Engineer: The target is Glutaredoxin-1 from Neocopepoda.

Target sequence: MTNKDKSYVEGQIKSKKVFVISKTYCPFATKAKDVLKKYDISPENIEILEIDGSEFCEEIQDYMKSLTGARTVPRVFIGGECIGGGSETESLHKSKKLEPMLKNVGAI

Starting nanobody, numbered sequentially along the chain: QVQLVESGGGSVQAGGSLRLSCAASGVTSDNYGIGWFRQAPGKQREFVAAIQVGSGKTYYADSVKGRFTITRDNAKNTMYLQMDSLKPEDTAVYYCNADVRLPNGVEDEYWGQGTQVTVSS

Analyst: All structures and binding effects here are computed predictions, with no experimental measurements behind them.

Engineer: The first design changes the binder with Tyr59→Leu in CDR2 and Glu107→Gln in CDR3. Tyr59 rests against target Thr24 and Tyr25. Glu107 contacts target Phe28 and hydrogen-bonds to target Gly86 and Ser87. What happens?

Analyst: Predicted affinity falls, so the starting nanobody remains the running best. No reliable binding geometry emerges. Leucine may cover less surface, and neutral glutamine may suit the target's backbone NH groups less well than a carboxylate.

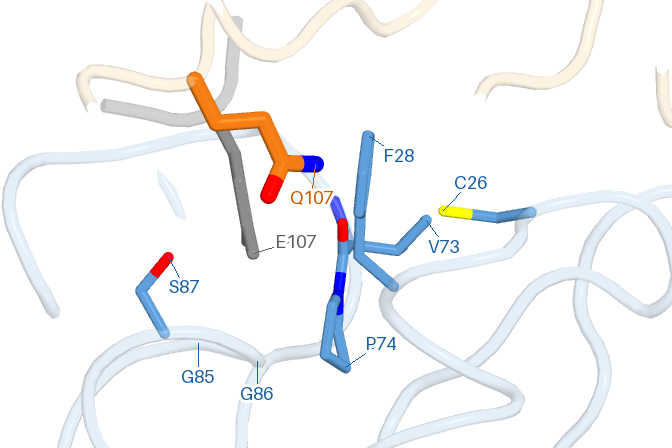
Binder Glu107→Gln overlaid on the earlier pose near target Phe28, Gly86 and Ser87, with the old side chain gray, the new one orange and target residues blue. Dashes in these pictures mark polar contacts in a single prediction; the discussion ignores those that don't recur across predictions.

Engineer: What about Asn97→Asp and Glu109→Arg, both in CDR3? Asn97 grazes target Tyr25, while Glu109 forms salt bridges with target Lys23 and Arg71.

Analyst: Predicted affinity falls sharply, and the binder's placement is uncertain. Arginine would put a positive charge beside two others, a likely penalty, though the new aspartate may contribute.

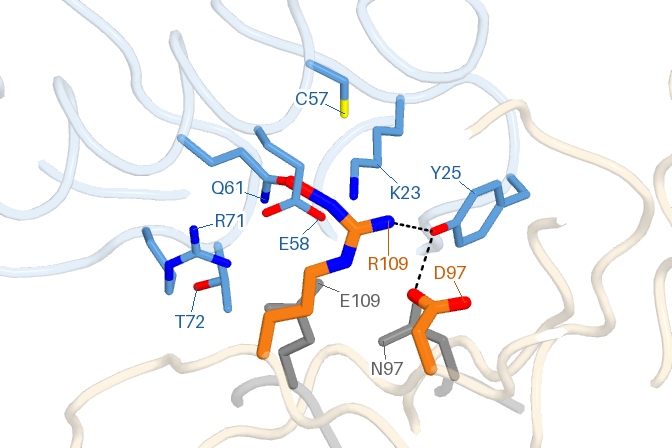
Binder Glu109→Arg and Asn97→Asp, with target Lys23, Tyr25 and Arg71.

Engineer: Next come Asn31→Glu in CDR1 and Gln52→Arg in CDR2. Asn31 brushes target Pro27 and Phe28. Gln52 lies against target Tyr25 and Pro27, hydrogen-bonding to Thr30 and the backbone of Thr24 and Tyr25.

Analyst: Predicted affinity rises substantially, making this the running best. Glu31 settles against target Pro27, and Arg52 keeps glutamine's contacts. Binder Glu107 now sits near the like-charged target Glu90. Closer packing and arginine's ability to donate hydrogen bonds to backbone carbonyls may explain the gain, but neither change can be credited alone.

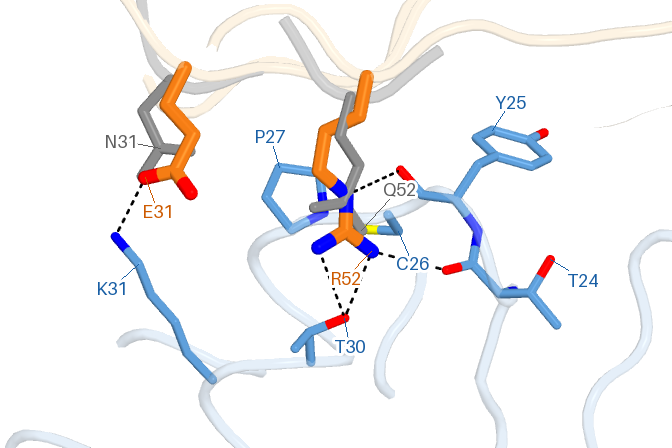
Binder Gln52→Arg and Asn31→Glu, with target Thr24, Tyr25, Pro27 and Thr30.

Engineer: With those carried forward, consider Ala50→Pro and Arg52→Lys in CDR2, plus Val100→Thr in CDR3. Ala50 contacts target Tyr25, Arg52 bonds to target Thr24, Tyr25 and Thr30, and Val100 skims target Phe28.

Analyst: There is a large fall in predicted affinity, with no dependable pose. Proline could distort the binder's strand, and lysine may be unable to reproduce arginine's spread of hydrogen bonds.

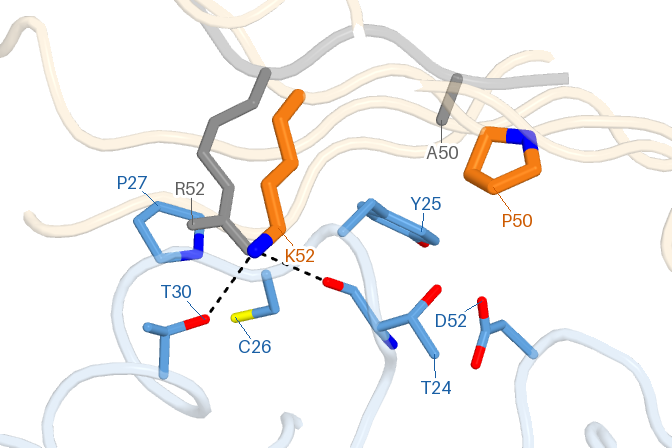
Binder Arg52→Lys and Ala50→Pro, with target Thr24, Tyr25 and Thr30.

Engineer: How about Arg52→Trp with Asn97→Asp and Asp99→Met in CDR3? Arg52 supplies those hydrogen bonds, Asn97 just reaches target Tyr25, and Asp99 lies against target Cys26.

Analyst: Predicted affinity falls steeply. Trp52 touches target Pro27 and Thr30 without hydrogen bonds. Asp97 bonds to target Tyr25, Met99 covers Tyr25 and Cys26, and binder Glu107 gains a backbone bond to target Thr72. However, binder Glu31, Phe47 and Arg101 lose target Pro27, Asp52 and Glu90, respectively. The losses apparently outweigh the additions.

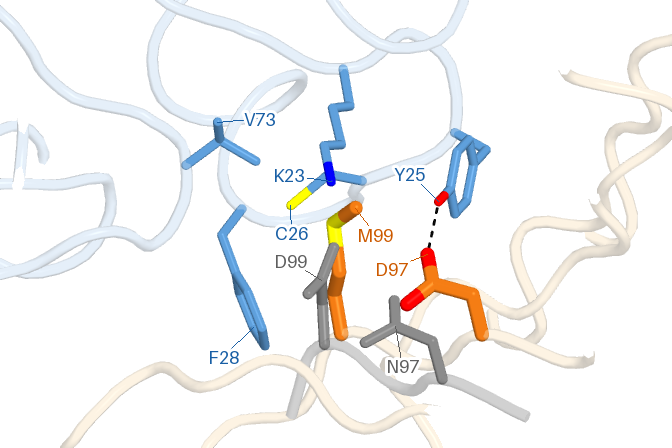
Binder Asp99→Met and Asn97→Asp, with target Lys23, Tyr25 and Cys26.

Engineer: Suppose the changes are Tyr59→Trp and Val100→Ile. Tyr59 sits against target Thr24 and Tyr25, and Val100 has only a glancing contact with target Phe28.

Analyst: This design falls far below the running best in predicted affinity. Both new residues keep the old contacts, but the binder shifts. Its Arg101 loses the salt bridge to target Glu90, Gly105 its bond to target Ser87, and Glu107 its packing against target Gly86. Added bulk may be displacing CDR3.

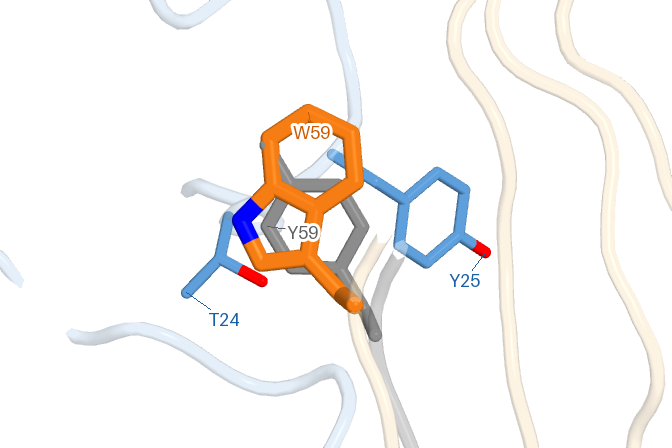
Binder Tyr59→Trp, with target Thr24 and Tyr25.

Engineer: And Val100→Met with Glu107→Tyr? Val100 is at the fringe of target Phe28, while Glu107 touches that ring and bonds to target Gly86 and Ser87, close to Glu90.

Analyst: Predicted affinity falls heavily, and the complex cannot be modelled with confidence. Tyrosine removes a possible repulsion with target Glu90, but its ring probably cannot replace the carboxylate's hydrogen bonds. Methionine's share is unknown.

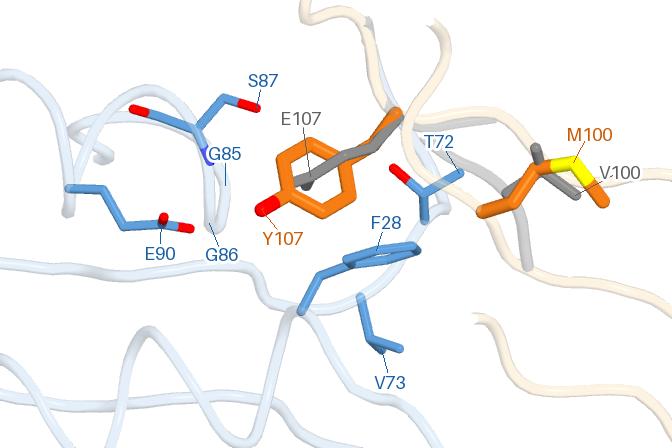
Binder Glu107→Tyr and Val100→Met overlaid on the earlier pose, with target Phe28, Gly86, Ser87 and Glu90.

Engineer: Take Arg52→Leu and, in CDR3, Arg101→Gly. Arg52 bonds to target Thr24, Tyr25 and Thr30. Arg101 leans on target Phe28, hydrogen-bonds to Ser87 and pairs with Glu90.

Analyst: The fall in predicted affinity is large. The new contacts are uncertain, but neither replacement offers side-chain hydrogen bonds, so both patches may be weakened.

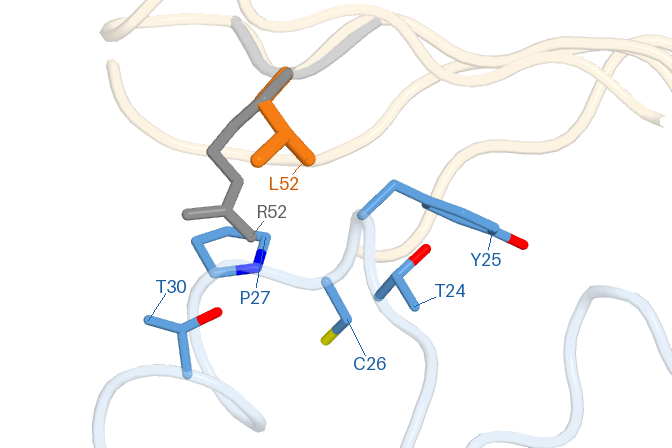
Binder Arg52→Leu overlaid on the earlier pose, with target Thr24, Tyr25 and Thr30.

Engineer: What do Arg101→His and Glu109→Asp do? Arg101 forms a salt bridge with target Glu90, as Glu109 does with target Lys23 and Arg71.

Analyst: Predicted affinity falls markedly, with no trustworthy placement. Histidine is shorter and mostly neutral, while aspartate keeps the charge with less reach. These salt bridges may depend on length as well as charge.

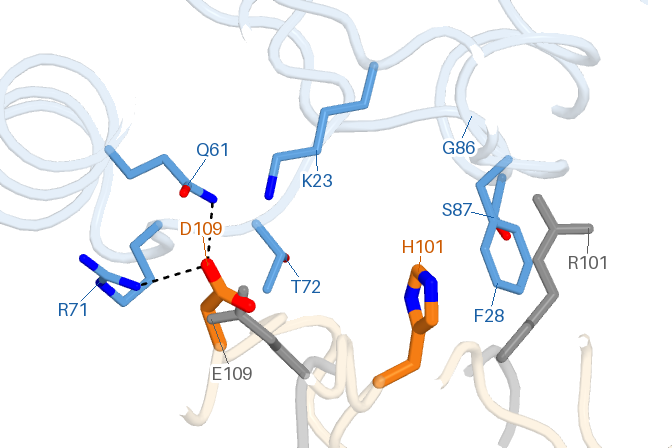
Binder Glu109→Asp and Arg101→His, with target Lys23, Phe28, Arg71 and Ser87.

Engineer: Now Asp99→Val, Arg101→Ile and Glu107→Asn. Asp99 touches target Cys26, while Arg101 and Glu107 both engage target Phe28 and Ser87.

Analyst: Predicted affinity falls a long way, and the binder docks differently. Val99 meets target Thr24 and Tyr25, while Ile101 and Asn107 land on target Glu50, the asparagine with a hydrogen bond. This suggests that the original charged residues help set the orientation.

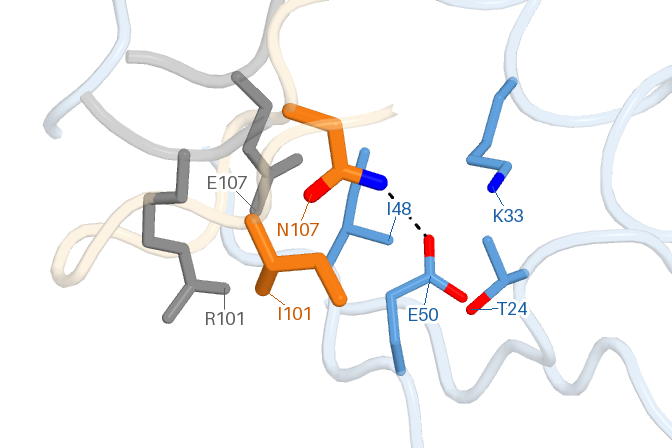
Binder Glu107→Asn and Arg101→Ile, with the old binder overlaid on the new pose near target Thr24 and Glu50.

Engineer: What follows from Glu31→Gly and Arg101→Val? Glu31 rests on target Pro27, and Arg101 spans target Phe28, Ser87 and Glu90.

Analyst: A sharp fall in predicted affinity follows, and the pose is unresolved. Valine cannot make arginine's polar contacts, and glycine has no side chain to pack, so either could be responsible.

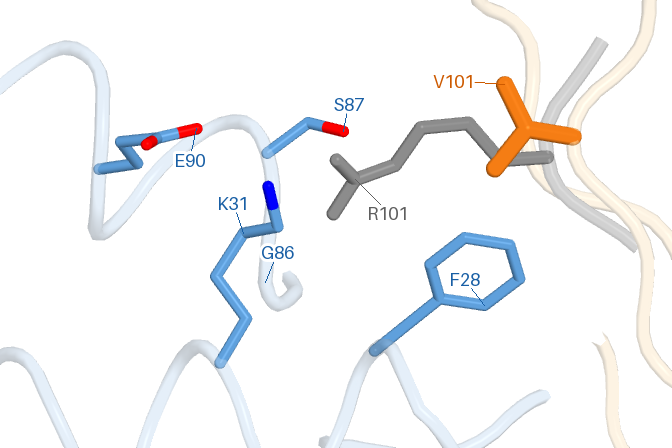
Binder Arg101→Val, with target Phe28, Ser87 and Glu90.

Engineer: Consider Glu31→Asp, Asp99→Leu and Asn104→Ser. Glu31 contacts target Pro27, Asp99 contacts target Cys26, and Asn104 in CDR3 has no lasting partner on the target.

Analyst: Predicted affinity rises greatly, and this becomes the running best. Asp31 keeps target Pro27, Ser104 stays free of consistent contact, and Leu99 nestles against target Lys23, Tyr25 and Cys26. Hydrogen bonds appear from binder Asn97 to target Tyr25, Glu107's backbone to target Thr72, and Glu109 to target Gln61. Leucine plausibly fills this patch without the cost of burying a charge, although its effect is not isolated.

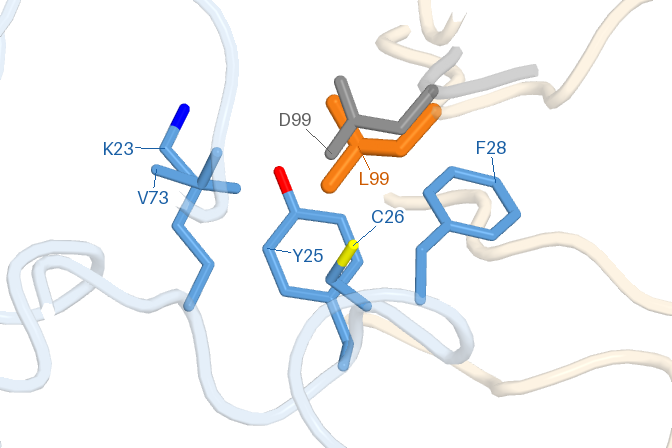
Binder Asp99→Leu, with target Lys23, Tyr25 and Cys26.

Engineer: Keeping those three, what about Tyr59→Ile and Val100→Ser? Tyr59 covers target Thr24 and Tyr25, and Val100 lightly brushes target Phe28.

Analyst: Predicted affinity falls considerably. The replacements keep the same partners, so local contacts do not explain it. Elsewhere, binder Asp31, Arg101 and Gly105 lose their links to target Pro27, Glu90 and Ser87, respectively, perhaps because the loops sit differently.

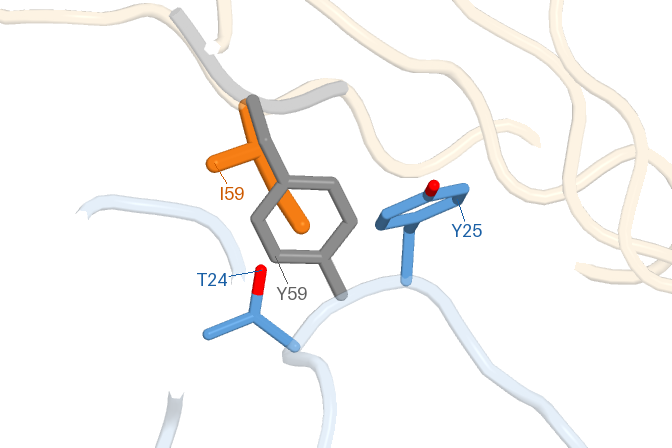
Binder Tyr59→Ile, with target Thr24 and Tyr25.

Engineer: How do Arg52→Pro and Leu99→Met fare? In the running best, Arg52 only grazes target Tyr25, Pro27 and Thr30, while Leu99 contacts target Lys23, Tyr25 and Cys26.

Analyst: They bring a large fall in predicted affinity. Pro52 meets target Tyr25, and Met99 keeps Tyr25 and Cys26 but misses Lys23. The bonds to target Thr72 and Gln61 vanish, as does binder Asp31's packing. Branched leucine may fit better, or proline may distort CDR2.

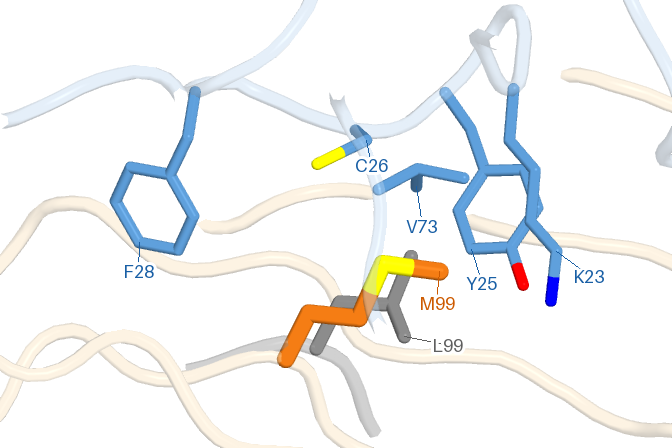
Binder Leu99→Met, with target Lys23, Tyr25 and Cys26.

Engineer: And Tyr59→Ser with Asn97→Ile? Tyr59 lies along target Thr24 and Tyr25, and Asn97 now hydrogen-bonds to that same Tyr25.

Analyst: Predicted affinity falls steeply. Ser59 bonds to target Asp52 and binder Phe37 reaches target Cys57, but Ile97 finds no stable partner. Binder Leu99 loses target Lys23, and Glu107 loses target Thr72. The new contacts probably cannot repay a looser fit around target Tyr25.

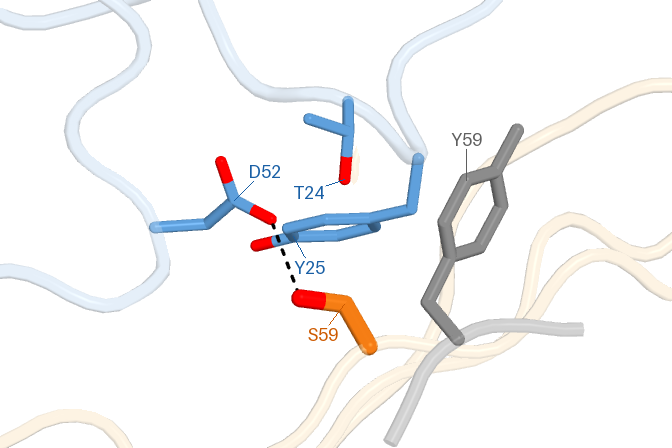
Binder Tyr59→Ser, with target Thr24, Tyr25 and Asp52.

Engineer: What of Tyr59→Trp, Leu99→Asn and Asp108→Pro? Tyr59 and Leu99 both touch target Tyr25 and its neighbours, while Asp108 in CDR3 hardly reaches target Thr72.

Analyst: Predicted affinity falls far below the running best, and no convincing pose emerges. Extra bulk, lost hydrophobic packing and a constrained backbone could each contribute.

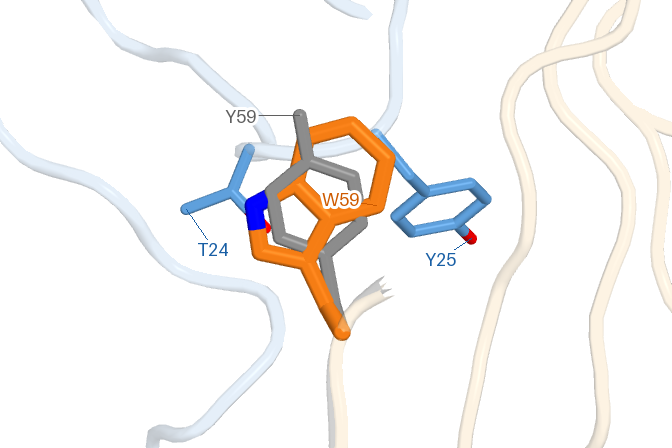
Binder Tyr59→Trp overlaid on the earlier pose, with target Thr24 and Tyr25.

Engineer: Which design is best overall?

Analyst: The one carrying Asn31→Asp, Gln52→Arg, Asp99→Leu and Asn104→Ser. Its predicted affinity is far above the start's, and its interface is modelled with confidence.

Its sequence is: QVQLVESGGGSVQAGGSLRLSCAASGVTSDDYGIGWFRQAPGKQREFVAAIRVGSGKTYYADSVKGRFTITRDNAKNTMYLQMDSLKPEDTAVYYCNALVRLPSGVEDEYWGQGTQVTVSS

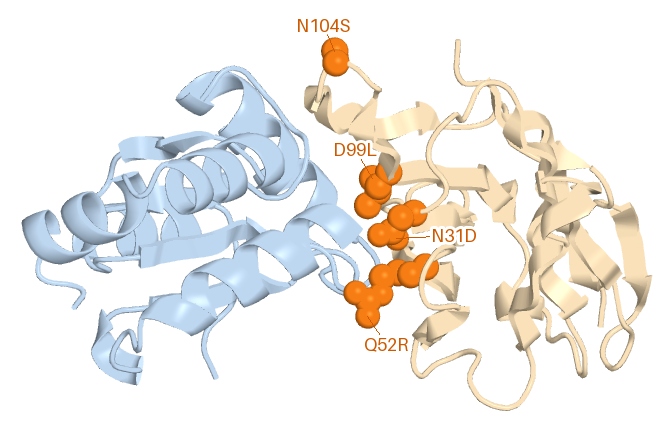
The whole final complex, with the target pale blue, the binder pale orange and side chains that differ from the start as orange spheres.

Engineer: What does this target want from a binder?

Analyst: The predictions favor enclosing target Tyr25 with binder Phe37, Phe47, Ala50 and Tyr59, a hydrogen-bonding Asn97 and a hydrophobic Leu99. Both gains include an acidic binder residue 31 against target Pro27 and arginine at 52, though that arginine ends up making little contact.

Around this core, they favor long charged binder side chains: Arg45 for target Glu58, Arg101 for target Phe28, Ser87 and Glu90, Glu107 for the target backbone at Gly86 and Ser87, and Glu109 for target Lys23 and Arg71. Binder Gly105 adds a backbone bond to target Ser87.

They disfavor shortening, neutralizing or reversing the charged residues at binder positions 101, 107 and 109, replacing Tyr59 or Val100, and introducing prolines at the interface. Since every design combines changes, these preferences for individual positions remain inferences.